The target is a DUF2987 domain-containing protein from a Xanthomonadales bacterium.

Target sequence: MMLPVRDLIRALLLGLCLWQSAAAQDLGRVPYAALYERFRPAAVLTQFPRLRGVQSVGSRLDGVRPTQIRIWIQSDDGRIEVPIDERGRASFPLTEALLQENPWVHSNQPQGSLQLQLSLELVLPPGEHLPYSEIWAGIEEAQRALTQLGPDYADGEVVGIEYHFADGPMKVQLDGASLALDLLADEHGRIMLRKDPEWLDGDVQVHFRGRLLAAVPRLR

Starting binder, 63 residues and the first reference: MEEEEDSFEIYPIPGEGLYIFVLRLELRLVLFVVDADDEEAAEEVKEYFKEELEEYKKYRKLQ

Backbone model:
Amino acid sequence: MMLPVRDLIRALLLGLCLWQSAAAQDLGRVPYAALYERFRPAAVLTQFPRLRGVQSVGSRLDGVRPTQIRIWIQSDDGRIEVPIDERGRASFPLTEALLQENPWVHSNQPQGSLQLQLSLELVLPPGEHLPYSEIWAGIEEAQRALTQLGPDYADGEVVGIEYHFADGPMKVQLDGASLALDLLADEHGRIMLRKDPEWLDGDVQVHFRGRLLAAVPRLR
Amino acid sequence: MEEEEDSFEIYPIPGEGLYIFVLRLELRLVLFVVDADDEEAAEEVKEYFKEELEEYKKYRKLQ
């Protein structure tokens, strides 16, 4: 089968690449404009108060933690550090001035080792309880945003929200006049709360038990 | 359908010998910037990444 043979070949190639990296000093770099173009669609999210673009970074290399990753923009006005927190959340600056300058963006990590991510997420609820109508409003707002993220998303349908929990309790409880339902997390700490007009019409209340890390709209 | 929403594309960065790999998983983009001599070499690197991509997709889909 292709995976076993490919794993062996891949391991051999990785060994050779590491040897070359020690000799060649191939630290990551990329022109600012290349990243700007990929991150720019998130700028439309300022029109949508329930949504945010979340940038993150991680390494493909085992043992490299987000706290070990540094990224900076070498601008004519000086070095601009890109903030990266302990979970890998990044704050990459998107400005027209930097786009026109198109400086190098550097890292202290080998070329090709970093994964840069941009995710559309819902702003987390401020408390442990909210009406389902607020869940619905977030889903509808994500749906409207799809038309402004570009043609790749124009036919997308938001069908619910996937909630990601930290370690500890992980539950979503739905309570309505004719509904009492507990949703439990999967093995990855995630709970899917579907888009459902009957829950909107039924004035369903939603209770979160546990610490939420993210709320991710899901597409059909 | 569940198999047409994802994409994995390669875009050259002009004049630099660099390529940006863009993996799209629903509302998430994952970017990698790699060096390669040409587009054929970049495609070979992309094939190398495919096993990691399958793990990434499996984790996200819970399947």

Every structure and outcome below was computed, not measured: the effect of each sequence change was read from how confidently a structure prediction model placed the two chains together.

The first step made the edits E5D/Y59L, and the modelled interaction stayed about as strong as before. In the reference, Y59 on the binder's helix lay against the target's H188 and R190 and hydrogen-bonded to R190; L59 had no steady target contact. E5, in a loop, had only grazed the target's L219 and R220, and D5 lost even that. Binder L31 also let go of the target's F39 and L116, while I20 gained A34 and D35 gained Q111. These gains may have offset the losses. The reference stayed as it was.

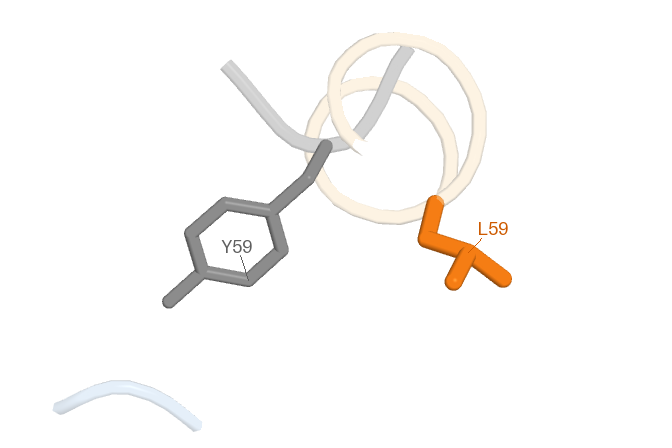
Y59L on the binder, with the old side chain in gray and the new one in orange; no target residue, which would be blue, is close enough to be drawn. Only one of the repeated predictions is pictured each time, with dashes for its possible hydrogen bonds; some don't hold up in repeat predictions, and the text doesn't count them.

The next step combined L31T/F49W/Y59F, and it fell far behind the reference in the prediction. L31 sits mid-strand, where its side chain covered the target's R38, F39 and L116 while its backbone paired with L116. F49 rested on R60, and Y59 held R190. The model could not settle on a dependable placement for the variant, so there are no new contacts to compare. Threonine is smaller and more polar than leucine, which probably suits the greasy F39 and L116 poorly, but three edits moved together and none can be blamed alone. The reference was kept.

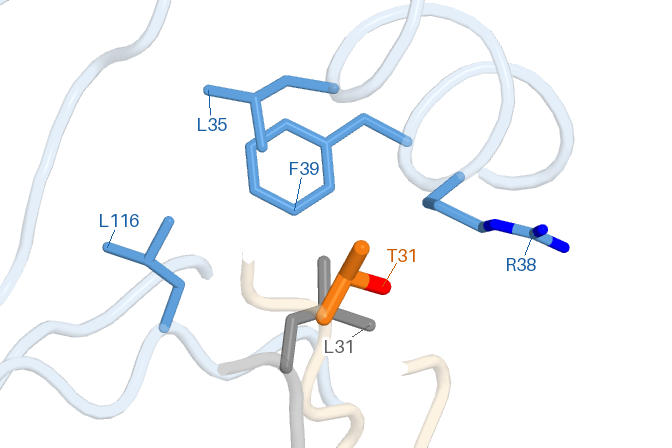
L31T on the binder, laid onto the earlier pose, near the target's L35, R38, F39 and L116.

L29T/V34S came next, and the modelled interaction got weaker. L29 paired with the target's L118 through its backbone, and T29 kept that pairing. V34 had lightly touched Q111 and G112; S34 touched only Q111. The larger differences were elsewhere, as the whole binder shifted: L27 lost the target's L146, while F49 and E52 both lost R60. Both edits swapped a greasy side chain for a smaller, more polar one, which may have loosened the strand's fit. The reference did not change.

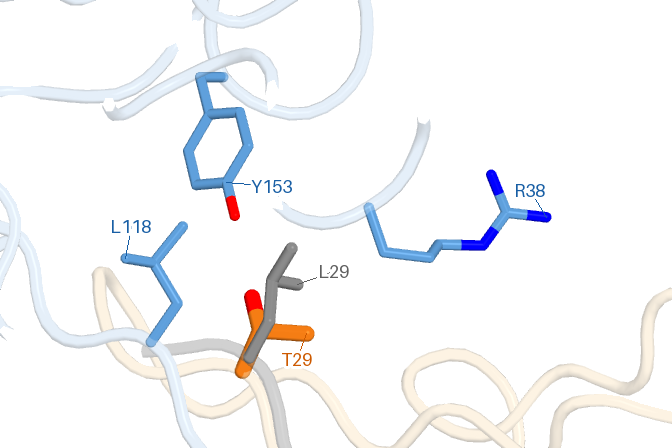
L29T on the binder, with the target's R38, L118 and Y153.

L31G/Y56T was then tried, and it came out far behind in the prediction. The reference's L31 covered R38, F39 and L116 on the target, and helix residue Y56 hydrogen-bonded to Q117. Again no trustworthy arrangement emerged. Glycine has no side chain to lay over those target residues, a likely part of the problem, though losing the tyrosine at 56 could have mattered too. Neither edit was carried forward.

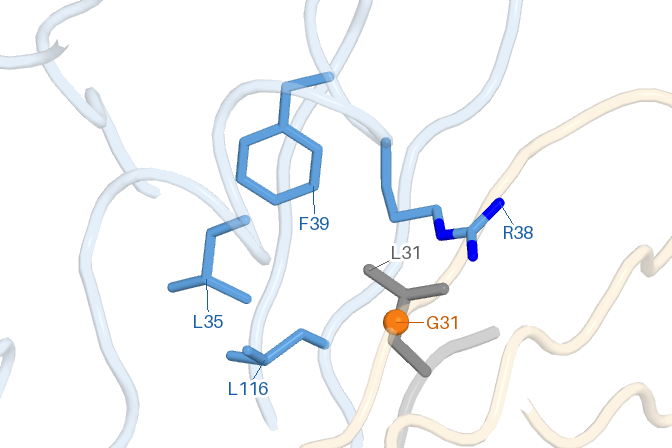
L31G on the binder, laid onto the earlier pose, near the target's L35, R38, F39 and L116.

With L31F/E51K, the modelled interaction got weaker, though not drastically. At position 31 itself the contacts grew: F31 kept R38, F39, L116 and the backbone pairing, and added the target's L35 and Q117. Residue 51, on the helix, touched nothing on the target before or after. The binder shifted, however. F21, L23 and L25 picked up the target's L16, L12 and I9, while F49 and E52 lost R60. The contacts made by F31 don't explain the weaker result, and the step cannot say which edit was responsible. The reference remained in place.

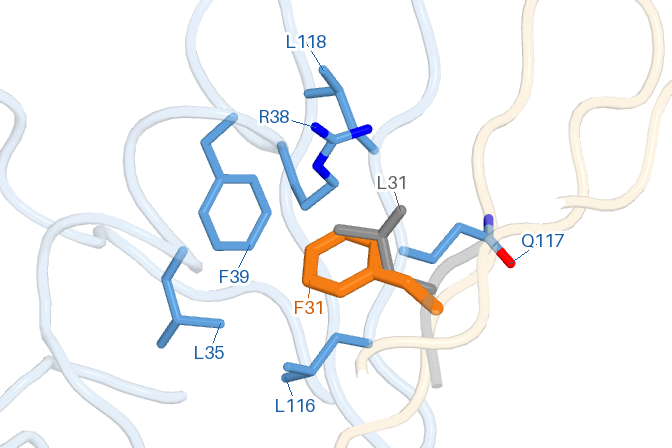
L31F on the binder, with the target's L35, R38, F39, L116, Q117 and L118.

E26D/E51K followed, and it finished far behind the reference in the prediction. E26, in a loop, had formed a salt bridge with the target's R218, lain against L219 and hydrogen-bonded to L219's backbone. D26 only brushed Y153, R218 and L219. Aspartate carries the same charge on a shorter side chain, so it probably could not reach as well. K51 again had no target contact. The pose also moved, costing I13 its contact with A34 and both F32 and F49 theirs with R60. The reference was unchanged.

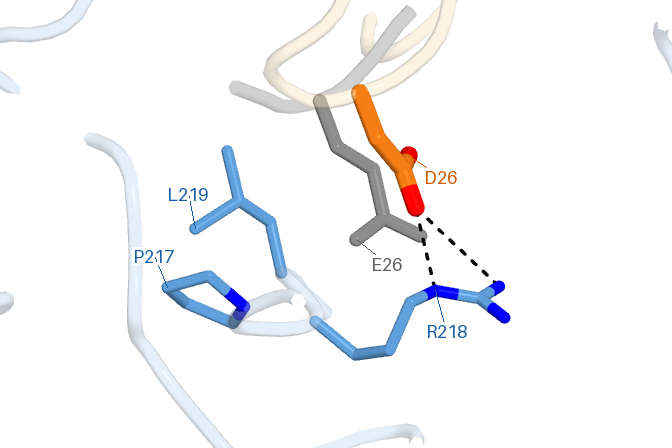
E26D on the binder, with the target's P217, R218 and L219.

The step after that brought in F32L/V33N/E52D, and the modelled interaction became far weaker. In the reference, F32 packed against the target's R60 and Q115. V33 sat on V30, and its backbone bonded to Q111 and G112. E52 made a salt bridge with R60. The variant had no reliable pose, so the fate of each contact is unknown. Leucine lacks the flat aromatic ring that phenylalanine can lay against an arginine, which may have contributed, but the three edits cannot be separated. None was kept.

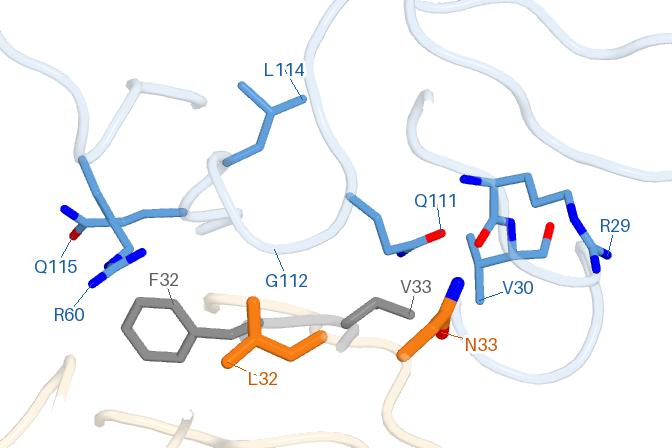
F32L and V33N on the binder, laid onto the earlier pose, near the target's R29, V30, R60, Q111, G112, L114 and Q115.

L29G/Y48N/E51D was the following combination, and it too came out far behind in the prediction. L29 had its backbone pairing with the target's L118, Y48 lightly touched R60, and E51 touched nothing. No dependable placement was found. Glycine is more flexible than leucine and leaves no side chain behind, so it may have weakened the strand, though this step does not isolate it. The reference carried on unaltered.

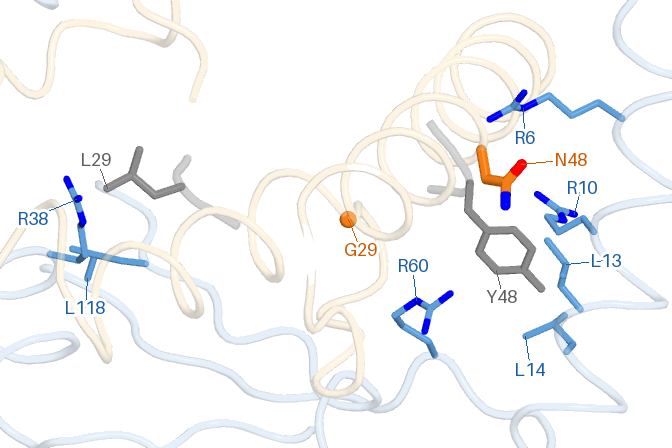
L29G and Y48N on the binder, laid onto the earlier pose, near the target's R6, R10, L13, L14, R38, R60 and L118.

I13L/L18I/R28Q was tested next, and the modelled interaction got much weaker. L13 kept the target's P31 but lost A34; I18 kept W104 but lost Q111. R28 had hydrogen-bonded to S119, with the like-charged R190 nearby, whereas Q28 made only light contacts with V5, Q117, L118 and S119. As the pose shifted, L31 lost F39 and L116, and F32 exchanged R60 for L12 and L13. Leucine and isoleucine are equal in size but branch differently, so shape may have mattered at 13 and 18; the step cannot rank the three edits. The reference stood.

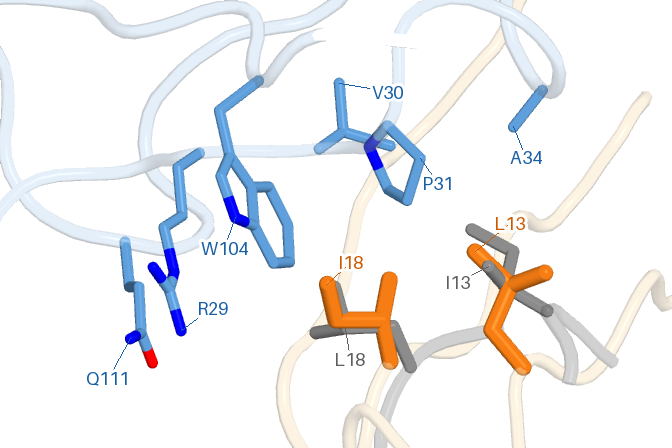
I13L and L18I on the binder, with the target's R29, V30, P31, A34, W104 and Q111.

Then came V33D/L62Q, which came out ahead in the prediction. D33 kept everything V33 had, namely V30 and the backbone bonds to Q111 and G112, and its side chain added a hydrogen bond to Q111. That fits simple polarity: aspartate can bond with glutamine's side chain, and valine cannot. On the helix, L62 gave up H188, and Q62 merely skimmed the target's E187. E16 gained P31, L18 gained V30 and R28 bonded to Q117, while F49 and E52 lost R60. The gain belongs to the pair, since neither edit was tested alone. Both were carried forward, making a new reference with D33 and Q62.

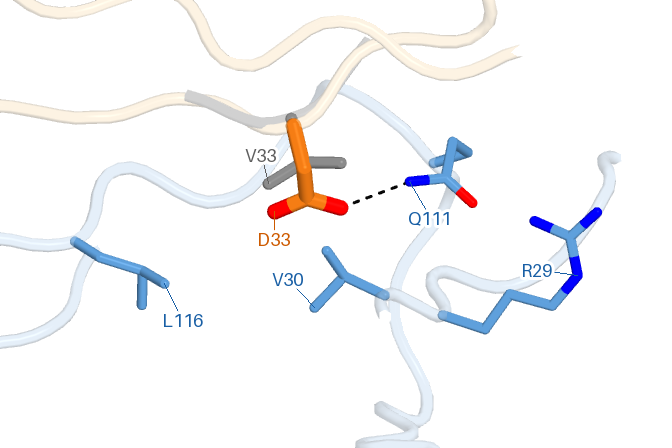
V33D on the binder, with the target's R29, V30, Q111 and L116.

On this new reference, Y11Q/E26Y/L29I was tried, and it fell far behind in the prediction. Y11 had lain on the target's R38, E26 held R218 and L219, and L29 paired with L118 through its backbone. The model gave no convincing pose to replace these. Tyrosine has no negative charge with which to answer R218, a plausible weakness at 26, but Q11 and I29 arrived at the same time. The reference was retained.

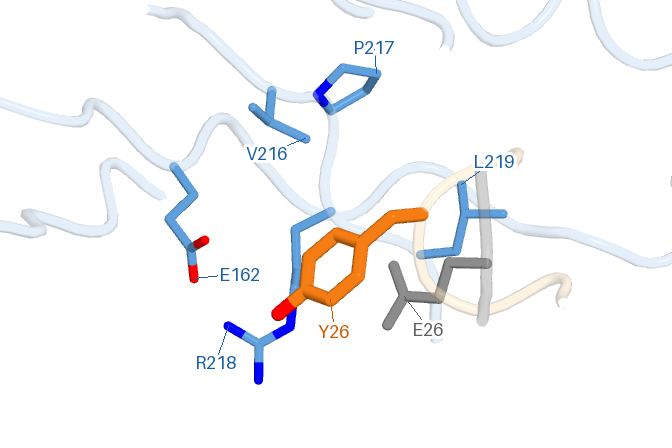
E26Y on the binder, with the target's E162, V216, P217, R218 and L219.

L31Y/F32R was next, and the modelled interaction became far weaker. L31 still covered the target's R38, F39 and L116, and F32 now reached R60, S113, L114 and Q115. The variant's placement was too uncertain to read. Arginine at 32 would put a positive charge near the target's own R60, which probably disfavors it, though Y31 may share the blame. Neither edit entered the reference.

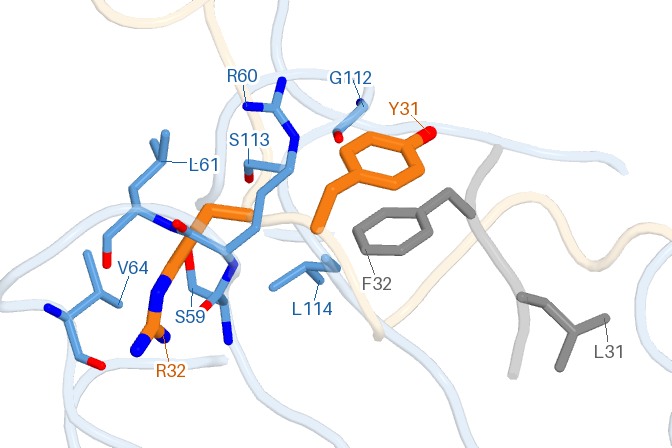
L31Y and F32R on the binder, laid onto the earlier pose, near the target's S59, R60, L61, V64, G112, S113 and L114.

Three strand and loop edits, I13V/V30T/L31F, were then made together, and the combination came out ahead in the prediction. F31 kept R38, F39, L116 and the backbone pairing, and added the target's L35. T30 stayed against Q115 and Q117 and gained a hydrogen bond to Q117, as its hydroxyl plausibly allows. V13 kept P31 but gave up A34. Elsewhere I20 gained R38, and R28 lost its bond to Q117. L31F had been on the weaker side when paired with E51K, so its value seems to depend on its company, and no single edit earns the credit here. All three were carried forward, joining D33 and Q62 in the reference.

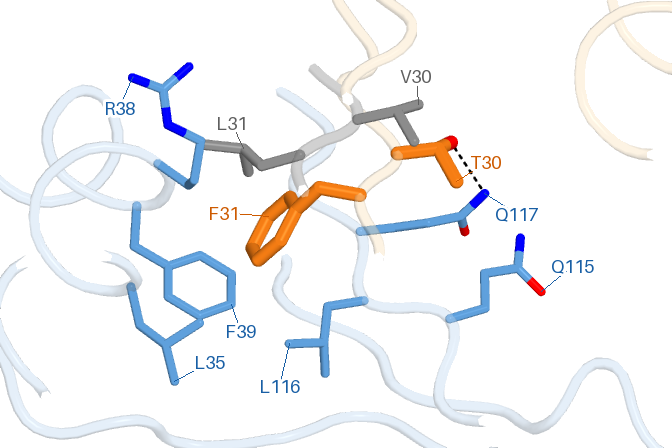
V30T and L31F on the binder, with the target's L35, R38, F39, Q115, L116 and Q117.

D6P/D33V/D35P was applied to that reference, and the modelled interaction held about level. D33V restored the original valine, which kept V30 and the backbone pairing with G112 but lost both hydrogen bonds to the target's Q111. P35 still lay against Q111, as D35 had, and residue 6 touched nothing either way. V13 regained A34, F31 lost L35 and F32 lost S113. Valine's greasy side chain still suits V30, which may be why losing the polar bonds cost so little, unless the other edits compensated. The reference kept its aspartates.

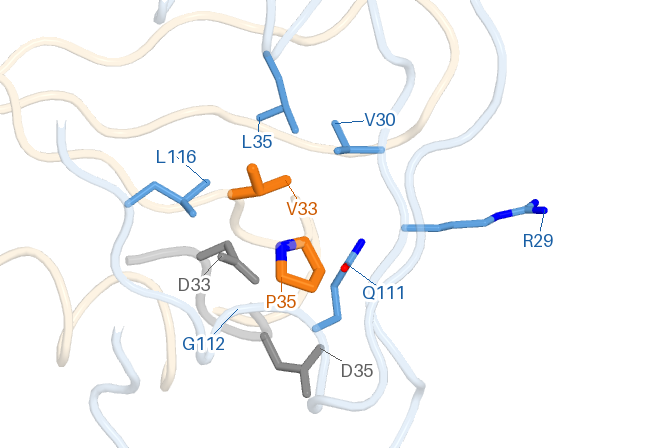
D33V and D35P on the binder, with the target's R29, V30, L35, Q111, G112 and L116.

Y11H/R28K came next, with practically no change in the modelled interaction. H11 grazed the target's R38 just as Y11 had, and K28 repeated R28's light touches on Q117, L118 and S119. Lysine keeps arginine's positive charge, which likely helps explain the even result at 28. The reference was not replaced.

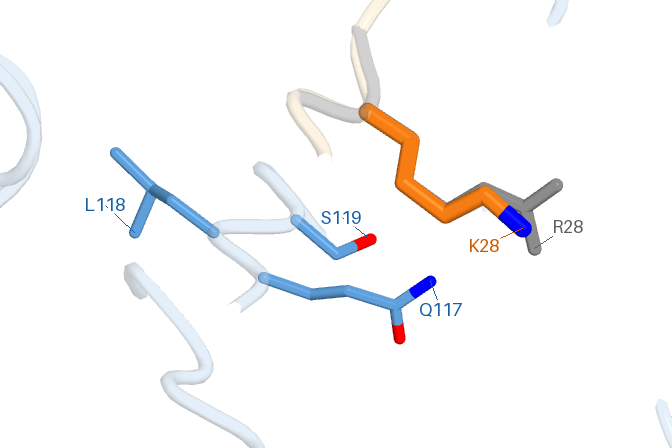
R28K on the binder, with the target's Q117, L118 and S119.

Y11H returned in the next step, now as Y11H/Y19L, and the prediction put it far behind the reference. H11 still grazed R38, and residue 19 had no steady target contact before or after, so neither edited residue's contacts explain the drop. The rest of the interface did move: V13 traded the target's P31 for A34, L18 lost V30, and E26 lost its bond to L219's backbone, while L27 gained L146 and R28 gained Q117. Y19 may matter within the binder itself, where leucine lacks its aromatic ring. The reference stayed put.

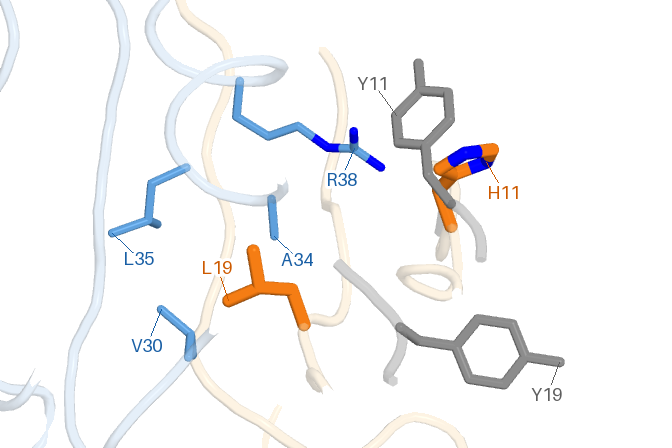
Y11H and Y19L on the binder, with the old binder laid onto the new pose, near the target's V30, A34, L35 and R38.

Y11H/R28K/E51K added one edit to a pair already seen, and the modelled interaction was again about as strong as the reference's. H11 and K28 made the same light contacts as before, and K51, like E51, reached nothing on the target. D33's side chain lost its bond to Q111. With no target partner at 51, reversing the charge there apparently mattered little in this setting. The reference was left alone.

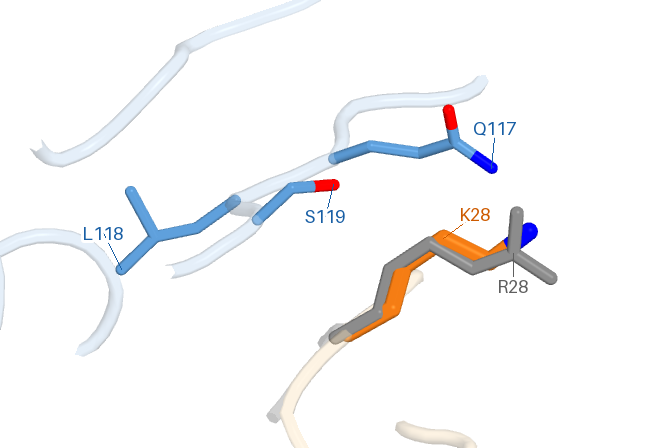
R28K on the binder in the triple variant, with the target's Q117, L118 and S119.

Y11H/Y56F was also tried, and the modelled interaction got far weaker. H11 lost the light touch on the target's R38, and F56 lost a similar one on R218. The binder shifted: V13 lost P31, E16 lost W104 and L18 swapped V30 for A34, while V22 gained D152 and R28 gained Q117. Phenylalanine lacks tyrosine's hydroxyl, which may matter at 56, although such slight contacts don't account for so large a drop. The reference was not updated.

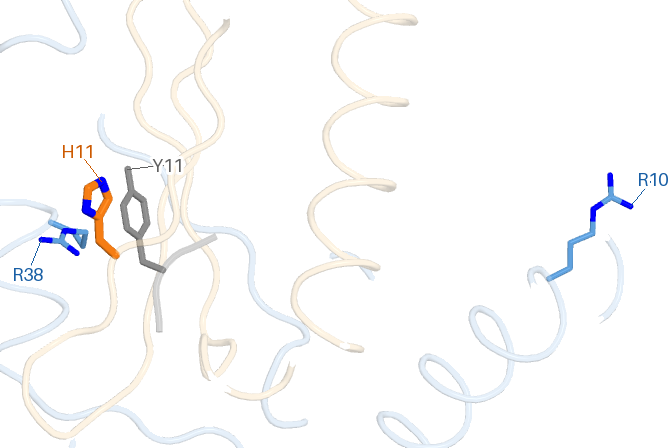
Y11H on the binder, with the target's R10 and R38.

The best design overall was therefore the standing reference, the starting binder with I13V/V30T/L31F/V33D/L62Q, predicted to interact more strongly than the start.

Final binder sequence: MEEEEDSFEIYPVPGEGLYIFVLRLELRLTFFDVDADDEEAAEEVKEYFKEELEEYKKYRKQQ

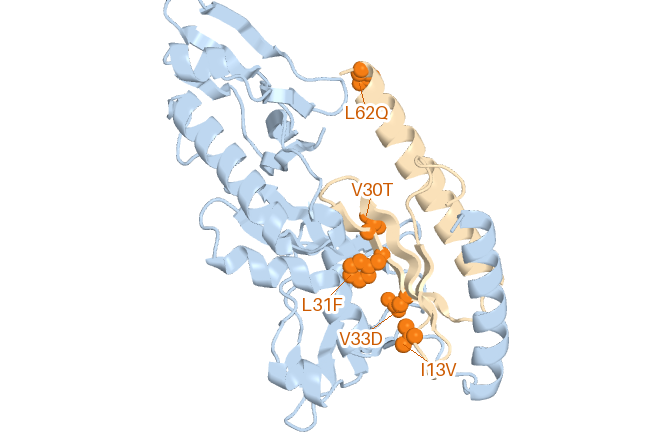
The whole final complex, with the target in pale blue, the binder in pale orange and the side chains that differ from the start as orange spheres.

What this target wants, as far as the predictions go, is a binder strand running through positions 27 to 33, paired by its backbone with the target's G112, L116, L118 and L120. Position 31 favors a large, greasy side chain over R38, F39 and L116: leucine served, and phenylalanine did so in the right company, while threonine, glycine and tyrosine all appeared in combinations that fell far behind. Position 32 seems to want phenylalanine beside R60 and Q115, and a positive charge there looks risky. Leucine is the safest choice at 29, since threonine, glycine and isoleucine each featured in weaker combinations. Threonine at 30 can bond to Q117, and position 33 accepted valine or aspartate.

At the edge, keep glutamate at 26 for R218 and L219; both the shorter aspartate and the uncharged tyrosine came with large losses. Valine at 13 can rest on P31, and position 28 tolerated lysine in place of arginine. Tyrosines 19 and 56 are best left alone, even though their target contacts are slight or absent, because the histidine that accompanied each change had been tolerated alongside R28K. Most edits were tested in groups, so these are preferences to test singly, not rules.